# Fitting an antibody to a PTS EIIA domain

How do you bind a surface that is oily in one place and charged a few atoms away? Our site mixes exposed hydrophobic side chains with histidines and loops bearing acids and lysine. A binder has to cover the nonpolar parts while compensating the polar groups for the water they lose.

The target is the PTS EIIA type-1 domain of the beta-glucoside-specific EIIBCA component from Bacillus subtilis: DGVFSAGVMGKGFAIEPEEGEVVSPVRGSVTTIFKTKHAIGITSDQGAEILIHIGLDTVKLEGQWFTAHIKEGDKVAPGDPLVSFDLEQIKAAGYDVITPVIVTN

We start from this antibody Fv: VH: EVQLVQSGAEVKKPGSSVKVSCKASGGSFSKYAFSWVRQAPGQGLEWMGGIRLTFGTINYAQKFQGRVTITADESTSTAYMELSSLRSEDTAVYYCAREIREKYGTAKSWGQGTLVTVSS VL: NFMLTQPHSVSESPGKTVTISCTRSSGFIILYNVYWYQQRPGSAPTTVIYRNNKRLSGVPDRFSGSIDSSSNSASLTISGLKTEDEADYYCQSLDDQLKADVFGGGTKLTVL

This is the structural model for those sequences.
């Protein structure tokens, strides 16, 4: 997305979601699901460690408006649902929903 | 417009406690999140803790854990910060700040500050 | 735990442009909003920039904010400097593990 670019984007990208659902971009396994469900870690079959972070500062929402469809240890394929979120309520509360997808290793 | 008015300056002896108030008035009703930030003479801003009333959560900076208590009274729109076991190093201006809704998201509004002087 | 590092001081002449940096020591600056506060001598801080690059209502458009993900830093840029801009400037971002606000050390801007 046009909000994020530079060298970090060389290790990932950012999405401005139109729908309140994040799906896996890769085949792999879920290594981390944050307690507040706003961020997910996946290790791909090829060993890439991926962090998907829904919105900015959204840990402050204490998990409100986030629903996980996976748990740590689950296997995932591209397109598999990971987390649903109430896009409209999150924006109405004053939070950005831009979603960085970062390769952390 | 949200206005934050803090209680007046205080002079305290070492070992005592101080409780500073921060009354919010004006502006539209939105989320209640208050932060307390202090500034020692000639120094920068130091976050002490905050309260998020929407969720009933309170977070304190590790440095002040055990000495600071943050509370709020929703009926009077007033937040409080109490710092105990005062030392001369606690002499500072204590600010409250509150989250406010702006056109593109959330920003902060600041109180005028409360000078607390700790001296024998 | 991370630090936000700002230069201690900057100076520039009226009419010129100054940029104040704010570098995050660990984690990714792009995951959290950066705020900028102005504090004139003897006064409380006031918000200049929120949400990385949005000016608070009433702040002149000569103030702008930006994020550089490659250097893990934020910047406050003030163009057309005026003597009234002489103040201390602080950046702030979130520590999501501690749910704590982290302030930079502050930058004294002198307009000569």
């Amino acid at each position: 997305d046009g909000v994020f670019s530079a060298g970090v984007m060389g290790k990932g990208f950012a999405i401005e979601p139109e729908e309140g659902e994040v799906v896996s971009p890769v085949r792999g396994s879920v290594t981390t699901i944050f307690k507040t469900k706003h961020a997910i870690g996946i290790t791909s079959d090829q060993g890439a460690e991926i962090l998907i972070h829904i919105g900015l500062d959204t840990v402050k929402l204490e998990g409100q408006w986030f629903t996980a469809h996976i748990k740590e240890g689950d296997k995932v394929a591209p397109g598999d649902p990971l987390v649903s979120f109430d896009l409209e309520q999150i924006k109405a509360a004053g939070y950005d929903v831009i979603t960085p997808v970062i390769v952390t290793n | 417009e949200v206005q934050l008015v803090q209680s007046g300056a205080e002079v305290k002896k070492p070992g005592s406690s101080v409780k500073v108030s921060c009354k919010a008035s004006g502006g539209s009703f939105s989320k209640y999140a208050f932060s307390w930030v202090r500034q020692a003479p000639g120094q920068g801003l130091e976050w002490m803790g905050g309260i998020r009333l929407t969720f009933g959560t309170i977070n304190y900076a590790q440095k002040f854990q055990g000495r600071v208590t943050i509370t709020a009274d929703e009926s009077t729109s007033t937040a409080y910060m109490e710092l105990s076991s005062l030392r001369s190093e606690d002499t500072a201006v204590y600010y409250c700040a509150r989250e406010i809704r702006e056109k593109y998201g959330t920003a902060k509004s600041w109180g005028q500050g409360t000078l607390v002087t700790v001296s024998s | 735990n991370f630090m936000l590092t700002q230069p201690h001081s900057v100076s520039e002449s009226p009419g010129k442009t100054v940029t104040i940096s704010c570098t995050r020591s660990s984690g990714f600056i792009i995951l959290y909003n950066v705020y900028w506060y102005q504090q004139r001598p003897g006064s409380a801080p006031t918000t200049v920039i929120y949400r990385n690059n949005k000016r608070l209502s009433g702040v002149p458009d000569r103030f702008s904010g930006s994020i550089d993900s490659s250097s893990n830093s934020a910047s406050l840029t003030i163009s057309g400097l005026k003597t009234e801009d002489e103040a201390d400037y602080y950046c702030q971002s979130l520590d999501d593990q501690l749910k704590a606000d982290v302030f930079g050390g502050g930058t004294k801007l002198t307009v000569l």

Every structure and outcome here is a model's prediction, and none has been measured. Numbering runs sequentially along each chain, without an antibody scheme. Binder residues carry VH or VL, and unprefixed residues belong to the target. Each candidate is built on the current lead and compared with it.

## VH p.Ala33Ile, p.Arg52Ile and p.Thr57Ala; VL p.Ile30Phe

We begin with four swaps. VH Ala33 has no steady contact, VH Arg52 lies against the like-charged Lys60, and VH Thr57 touches Glu62. VL Ile30 grazes Val8, Leu56, Pro100 and Ile102.

From what the model says, these swaps likely have little effect on binding. VL Phe30 covers Phe4, Val8, Met9 and Ile102, but VL Phe28 leaves Ile102, so gains and losses may cancel. We keep the starting design.

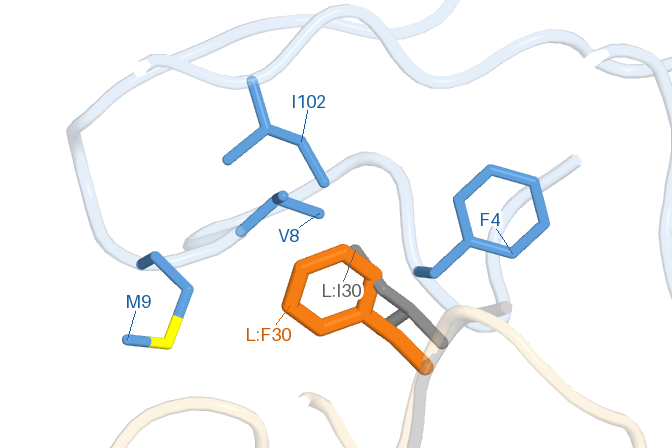
VL p.Ile30Phe beside Phe4, Val8, Met9 and Ile102, with the old side chain gray, the new one orange and target residues blue. Here and below, any dashes link polar atoms that lie close in one sampled model; the text follows the consensus of the predictions, so the two can differ.

## VH p.Phe55Gln; VL p.Ile30Ala

VH Phe55, in CDR-H2, rests on Leu61, Glu62 and Gln64, while VL Ile30 only skims the target.

The predicted effect is weaker engagement than the current lead's. VH Gln55 hydrogen-bonds to Gln64, and VL Ala30 makes only glancing contact. An exposed hydrogen bond may be poor payment for the nonpolar surface both swaps remove.

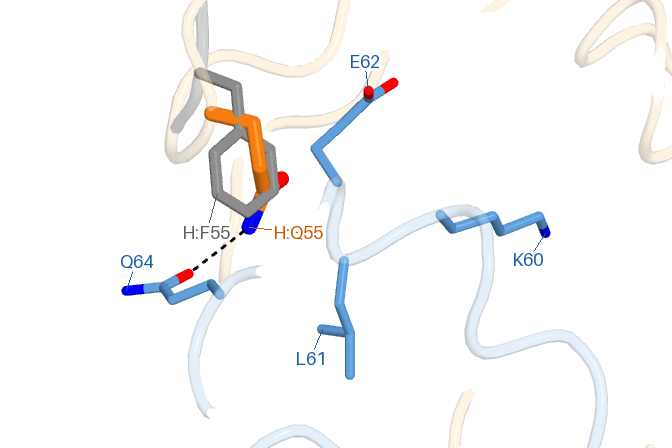
VH p.Phe55Gln with Lys60, Leu61, Glu62 and Gln64.

## VH p.Thr54Lys; VL p.Asp96Glu

VH Thr54 has no steady partner, and VL Asp96, in CDR-L3, sits against Val59.

With this pair, predicted binding improves greatly, and the candidate becomes our lead. VH Lys54 hydrogen-bonds to Gln64. VL Glu96 keeps Val59 and adds hydrogen bonds to His38 and His53. Its charge is unchanged, so the extra methylene probably supplies the reach, although we cannot divide the credit between the swaps.

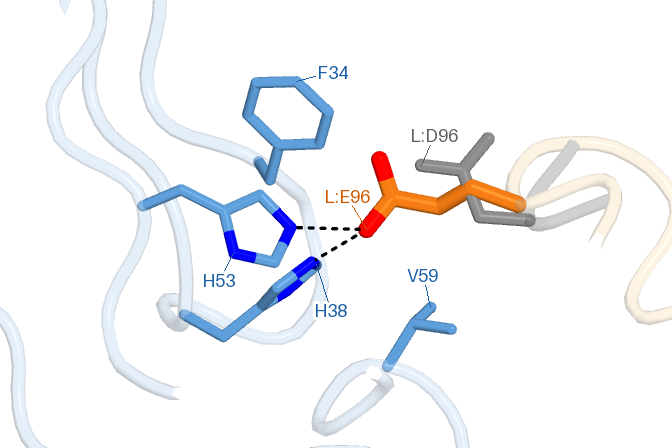
VL p.Asp96Glu with Phe34, His38, His53 and Val59.

## VH p.Ala33Ile; VL p.Asn33Asp

VH Ala33 still lacks a partner. VL Asn33, in CDR-L1, touches Leu56 and hydrogen-bonds to Asp57 through both backbone and side chain.

With these swaps, the binder is expected to hold the target about as firmly, so the lead stands. VH Ile33 brushes Lys60. VL Asp33 puts acid beside acid but keeps the backbone bond to Asp57, which may be why it is tolerated.

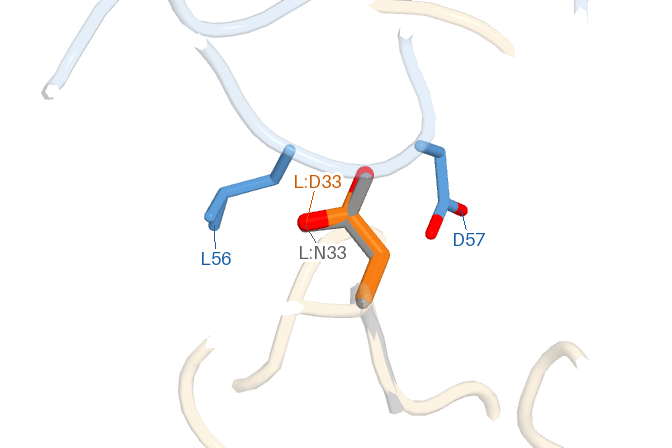
VL p.Asn33Asp beside Leu56 and Asp57.

## VH p.Ala33Ile, p.Arg101Lys and p.Thr106Leu; VL p.Asn33Asp

Now the same pair comes with two swaps in CDR-H3. There, VH Arg101 bonds to the backbone of Lys91 and Ala92 and touches Gly94, while VH Thr106 shares a backbone hydrogen bond with Gly94.

The model suggests that this set slightly enhances binding, and we carry all four forward. VH Leu106 lies on Gly94 and Tyr95, VH Lys101 keeps the Ala92 bond, and VH Ile33 settles against Lys60. The previous candidate points us toward the CDR-H3 swaps, perhaps through added nonpolar contact, but neither is isolated.

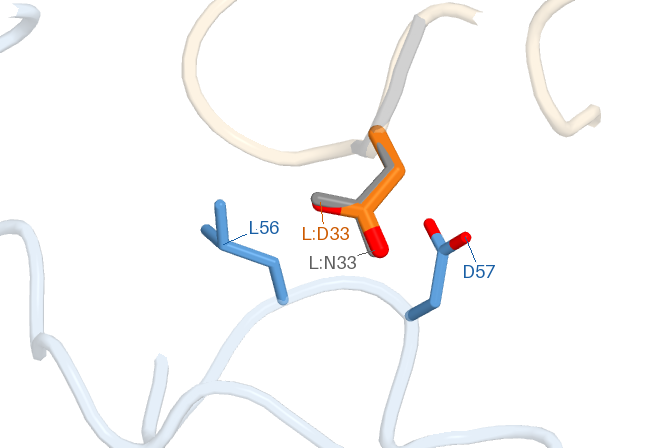
VL p.Asn33Asp in this candidate, with Leu56 and Asp57.

## VL p.Asp33Leu and p.Tyr35Asn

Both positions face Asp57, VL Asp33 closely and VL Tyr35 only faintly.

The computed engagement is comparable to that of the current lead, which we keep. VL Leu33 removes the charge conflict, touches Leu56 and preserves the backbone bond, while VL Asn35 has no steady contact. Any benefit may be offset elsewhere, as VL Ile30 slips off Ile102.

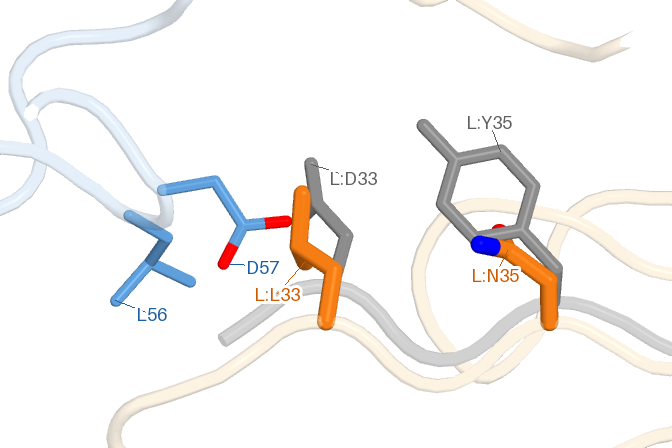
VL p.Asp33Leu and p.Tyr35Asn near Leu56 and Asp57.

## VH p.Arg52Phe; VL p.Asn52Ser

In the current lead, VH Arg52 hydrogen-bonds to Tyr95 and the Lys60 backbone. VL Asn52 just reaches Leu56.

Here, predicted binding improves slightly, and both swaps join the lead. VH Phe52 merely grazes Lys60 and Tyr95, and VL Ser52 has no steady partner, so their own contacts explain little. Removing a positive charge near Lys60 may help, as may the return of VH Lys54's bond to Gln64, which the previous lead had lost.

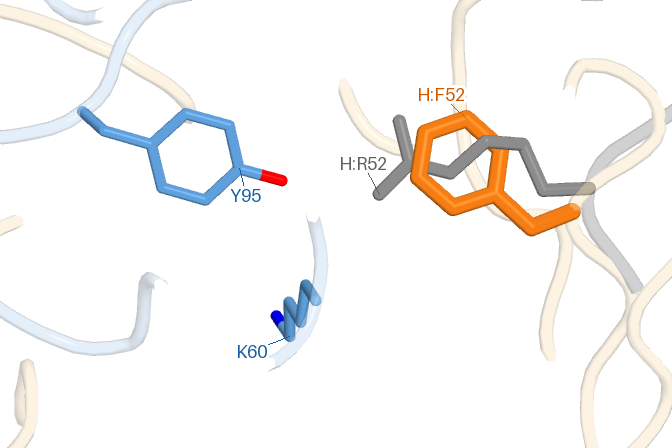
VH p.Arg52Phe with Lys60 and Tyr95.

## VH p.Ser30Arg, p.Phe34Ile, p.Thr57Ala and p.Lys101Arg

VH Ser30 and VH Phe34 make no lasting contact. VH Thr57 touches Glu62, and VH Lys101 meets Ala92 and Gly94.

So changed, the modelled binder holds on about as firmly, and the lead stays. The first two positions remain disengaged, VH Ala57 loosens from Glu62, and VH Arg101 bonds to the Lys91 backbone. Either long cation seems to suit this stretch of backbone.

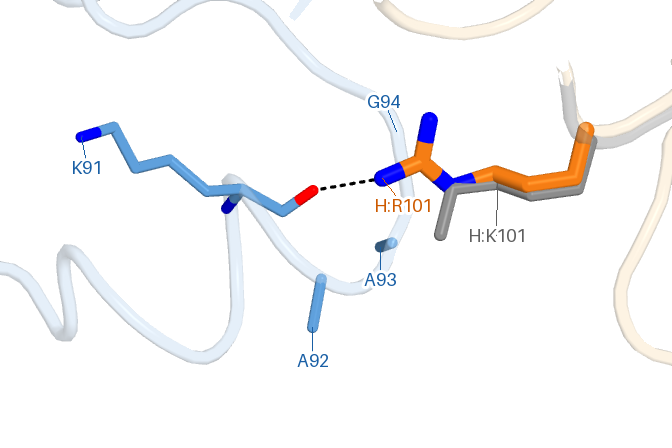
VH p.Lys101Arg alongside Lys91, Ala92, Ala93 and Gly94.

## VL p.Leu94Tyr and p.Glu96Thr

Back in CDR-L3, VL Leu94 rests on Asp57 and Lys60, and VL Glu96 bonds to His38 and His53.

By the model's account, these swaps likely diminish binding sharply. VL Thr96 keeps Val59 but loses both histidines, and VL Tyr94 trades Asp57 for Val59. Threonine is probably too short to replace the carboxylate, though the bulky tyrosine may share the blame.

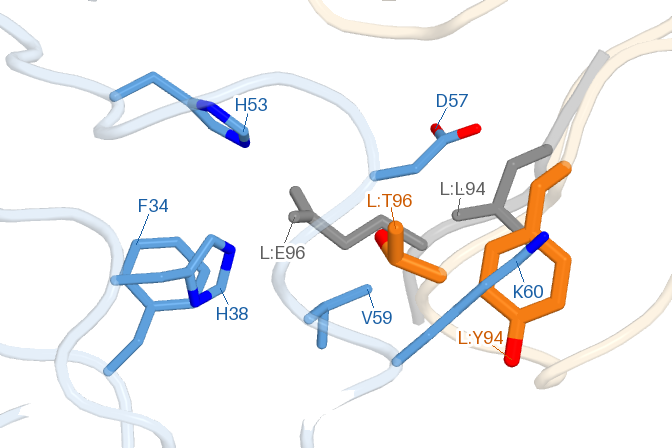
VL p.Leu94Tyr and p.Glu96Thr with His38, His53, Asp57, Val59 and Lys60.

## VH p.Ile33Ala, p.Lys101Arg and p.Leu106Ile; VL p.Asp33Asn

VH Ile33 touches Lys60, VH Lys101 and VH Leu106 together cover Ala92, Gly94 and Tyr95, and VL Asp33 adjoins Asp57.

Predicted engagement is slightly reduced. VL Asn33 regains its side-chain bond to Asp57, but VH Ala33 loses Lys60 and VH Ile106 lacks the leucine's backbone bond to Gly94. These small losses plausibly outweigh the gain.

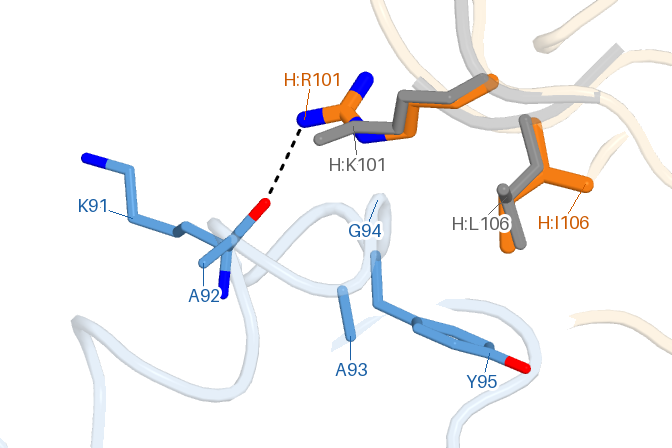
VH p.Leu106Ile and p.Lys101Arg along Lys91 through Tyr95.

## VL p.Tyr32Asn and p.Leu94Gln

VL Tyr32 skims His53, Leu56 and Asp57, while VL Leu94 spans Asp57 and Lys60.

With these two, computed binding suffers. VL Asn32 gains a hydrogen bond to Asp57, but VL Gln94 retains only Lys60. Even charged residues have carbon stems, and leucine may cover them better than an amide does.

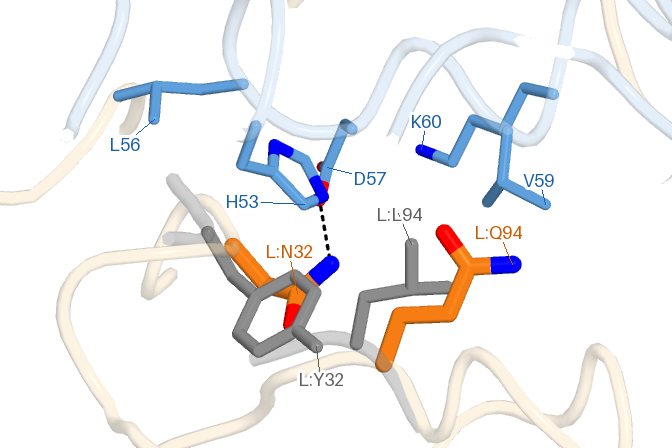
VL p.Leu94Gln and p.Tyr32Asn with His53, Leu56, Asp57, Val59 and Lys60.

## VL p.Leu31Ser and p.Asp33Ile

VL Leu31 nestles among His53, Pro100 and Ile102, and VL Asp33 holds Asp57 through its backbone.

The binder is now predicted to hold the target less firmly. VL Ser31 touches only His53. VL Ile33 makes the same contacts as the leucine tolerated there earlier, so suspicion falls mainly on uncovering Pro100 and Ile102.

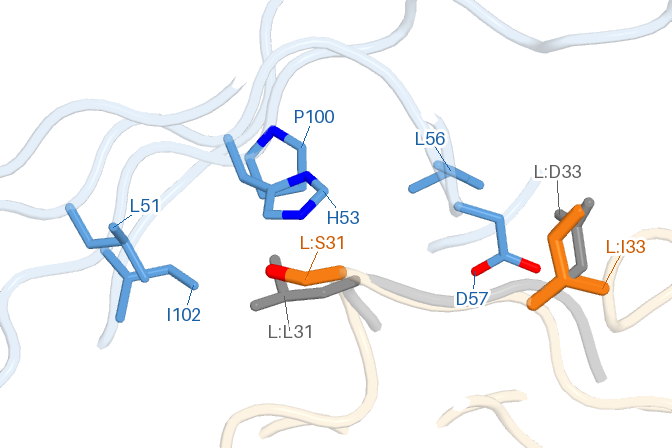
VL p.Leu31Ser and p.Asp33Ile with His53, Leu56, Asp57, Pro100 and Ile102.

## VH p.Lys54Asn; VL p.Leu31Thr

VH Lys54 bonds to Gln64, and VL Leu31 occupies the patch we just saw.

According to the model, this pair likely weakens binding. VH Asn54 scarcely reaches Gln64, and VL Thr31, like serine, keeps His53 without Pro100 or Ile102. Both replacements appear too short.

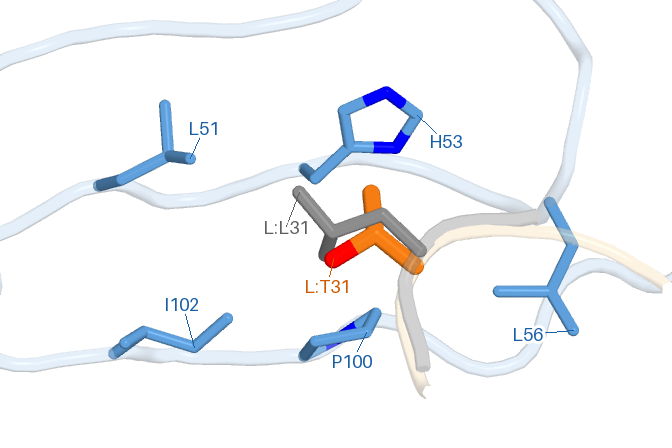
VL p.Leu31Thr among Leu51, His53, Leu56, Pro100 and Ile102.

## VH p.Phe52Gln; VL p.Arg51His

VH Phe52 lightly touches Lys60 and Tyr95. VL Arg51, in CDR-L2, forms a salt bridge with the target's Asp96.

Modelled engagement is comparable, and the lead is unchanged. VH Gln52 stays peripheral. VL His51 hydrogen-bonds to the target's Asp96, suggesting that a polar partner can stand in for the salt bridge.

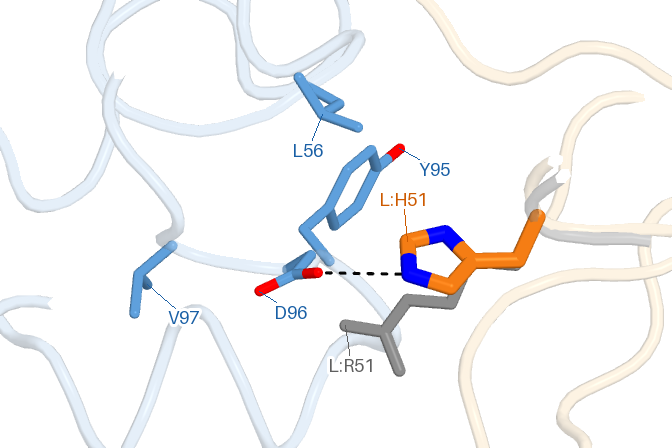
VL p.Arg51His with the target's Leu56, Tyr95, Asp96 and Val97.

## VL p.Leu31His and p.Lys99Asn

VL Leu31 covers His53, Pro100 and Ile102, while VL Lys99 pairs its charge with Glu62.

In this case, predicted binding suffers greatly. The model cannot place the binder reliably, so we have no new contacts to read. A polar ring on a hydrophobic patch and a lost salt bridge are both plausible causes.

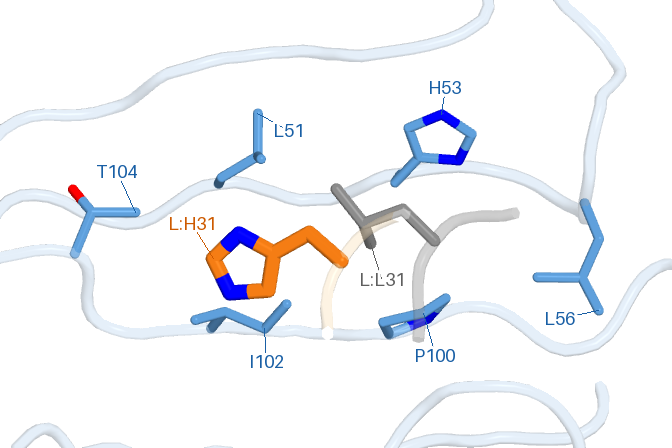
VL p.Leu31His with Leu51, His53, Leu56, Pro100, Ile102 and Thr104.

## VH p.Phe55Val and p.Lys101Ile; VL p.Ile30Met and p.Leu94Tyr

VH Phe55 covers Leu61, Glu62 and Gln64, and VH Lys101 bonds to Ala92. VL Ile30 now sits on Phe4, Met9 and Ile102, and VL Leu94 on Asp57 and Lys60.

With these four, the binder's expected hold is weaker. VL Met30 adds Val3 and Pro100, but VH Val55 loses Gln64, VH Ile101 loses the hydrogen bond, and VL Tyr94 leaves Asp57. The salt bridge from VH Glu99 to Lys60 also goes. Broader packing in one spot apparently cannot repay all that.

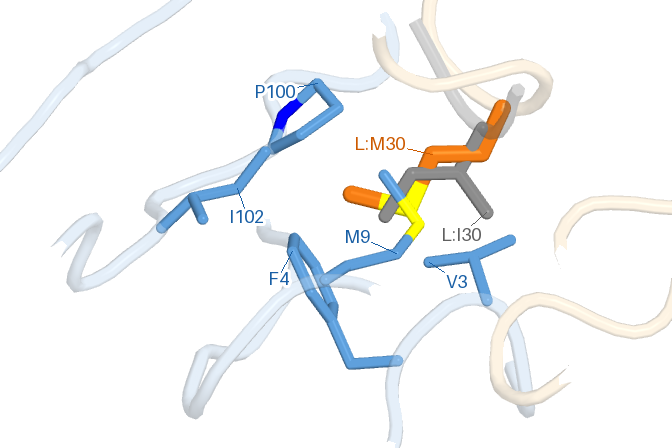
VL p.Ile30Met with Val3, Phe4, Met9, Pro100 and Ile102.

## VH p.Leu106Ile; VL p.Arg51Phe

VH Leu106 lies over Gly94 and Tyr95, and VL Arg51 pairs with the target's Asp96.

The model indicates that these swaps likely diminish binding. VH Ile106 loses Tyr95. VL Phe51 covers Gly94, Tyr95 and the target's Asp96 but, unlike arginine or histidine, offers the acid no polar partner, which may be costly.

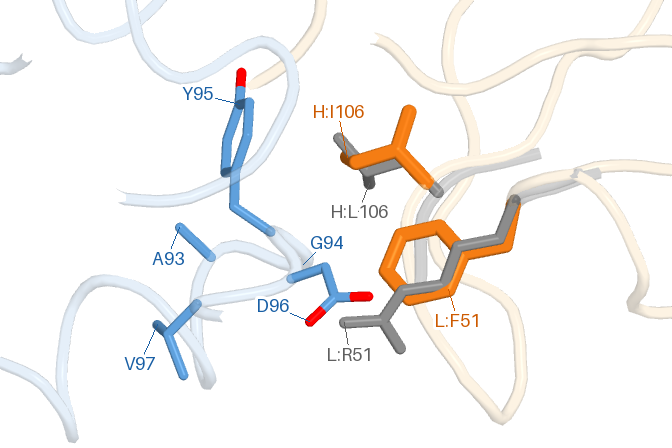
VL p.Arg51Phe and VH p.Leu106Ile along Ala93 through Val97.

## VH p.Lys54Thr; VL p.Ile30Phe, p.Asn53Asp and p.Glu96Asp

VH Lys54 bonds to Gln64, and VL Glu96 to His38 and His53. VL Ile30 touches Phe4, Met9 and Ile102, while VL Asn53 has no steady partner.

Predicted engagement falls far below the current lead's. VL Phe30 exchanges Met9 for Ala6, and VL Asp53 stays disengaged. VH Thr54 and VL Asp96 give up the glutamine and histidine bonds. Those two reverse our earlier large gain, making them the likeliest cause.

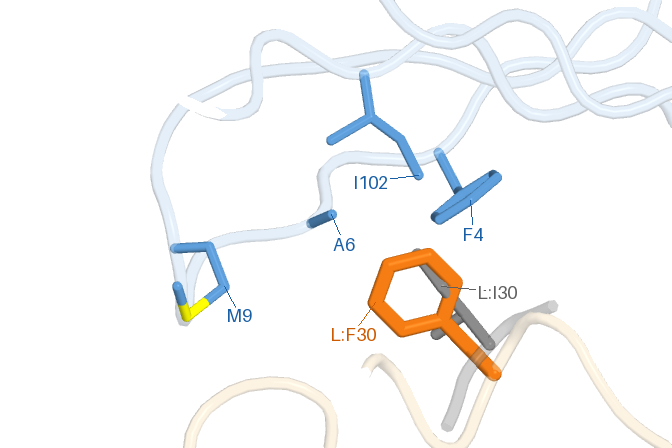
VL p.Ile30Phe with Phe4, Ala6, Met9 and Ile102.

## The swaps carried forward

The best design combines VH p.Ala33Ile, p.Arg52Phe, p.Thr54Lys, p.Arg101Lys and p.Thr106Leu with VL p.Asn33Asp, p.Asn52Ser and p.Asp96Glu. It is predicted to bind far better than the start, with a confidently modelled interface.

Here is its sequence: VH: EVQLVQSGAEVKKPGSSVKVSCKASGGSFSKYIFSWVRQAPGQGLEWMGGIFLKFGTINYAQKFQGRVTITADESTSTAYMELSSLRSEDTAVYYCAREIKEKYGLAKSWGQGTLVTVSS VL: NFMLTQPHSVSESPGKTVTISCTRSSGFIILYDVYWYQQRPGSAPTTVIYRSNKRLSGVPDRFSGSIDSSSNSASLTISGLKTEDEADYYCQSLDEQLKADVFGGGTKLTVL

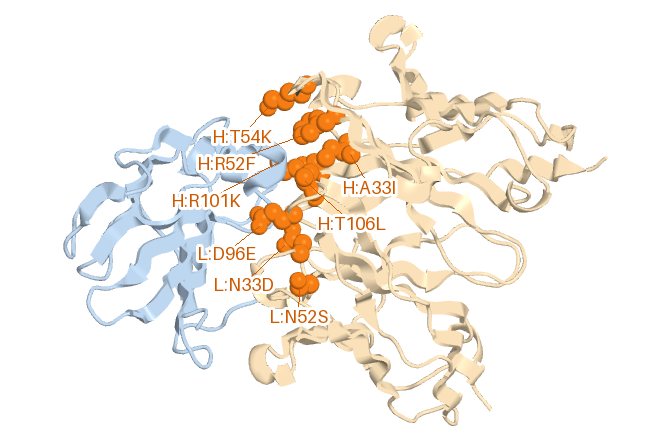
The whole complex, with the target pale blue, the binder pale orange and side chains that differ from the start as orange spheres.

So what does this target want? Every swap travels with others, so our answers are inferences. The predictions most clearly favor glutamate at VL 96, long enough to reach His38 and His53, together with lysine at VH 54 near Gln64. They favor leucine at VL 31 over Pro100 and Ile102, leucine at VL 94 across Asp57 and Lys60, and phenylalanine at VH 55. More modestly, they favor leucine at VH 106 and a long cation at VH 101.

The favored design also gives the target's charges partners: VH Glu99 for Lys60, VL Lys99 for Glu62, and VL Arg51 for the target's Asp96, where histidine may serve too. VL 33 seems permissive, probably because its backbone makes the bond. The predictions argue against shortening VL 96, placing polar residues at VL 31, putting tyrosine or glutamine at VL 94, and covering the target's acid with phenylalanine at VL 51.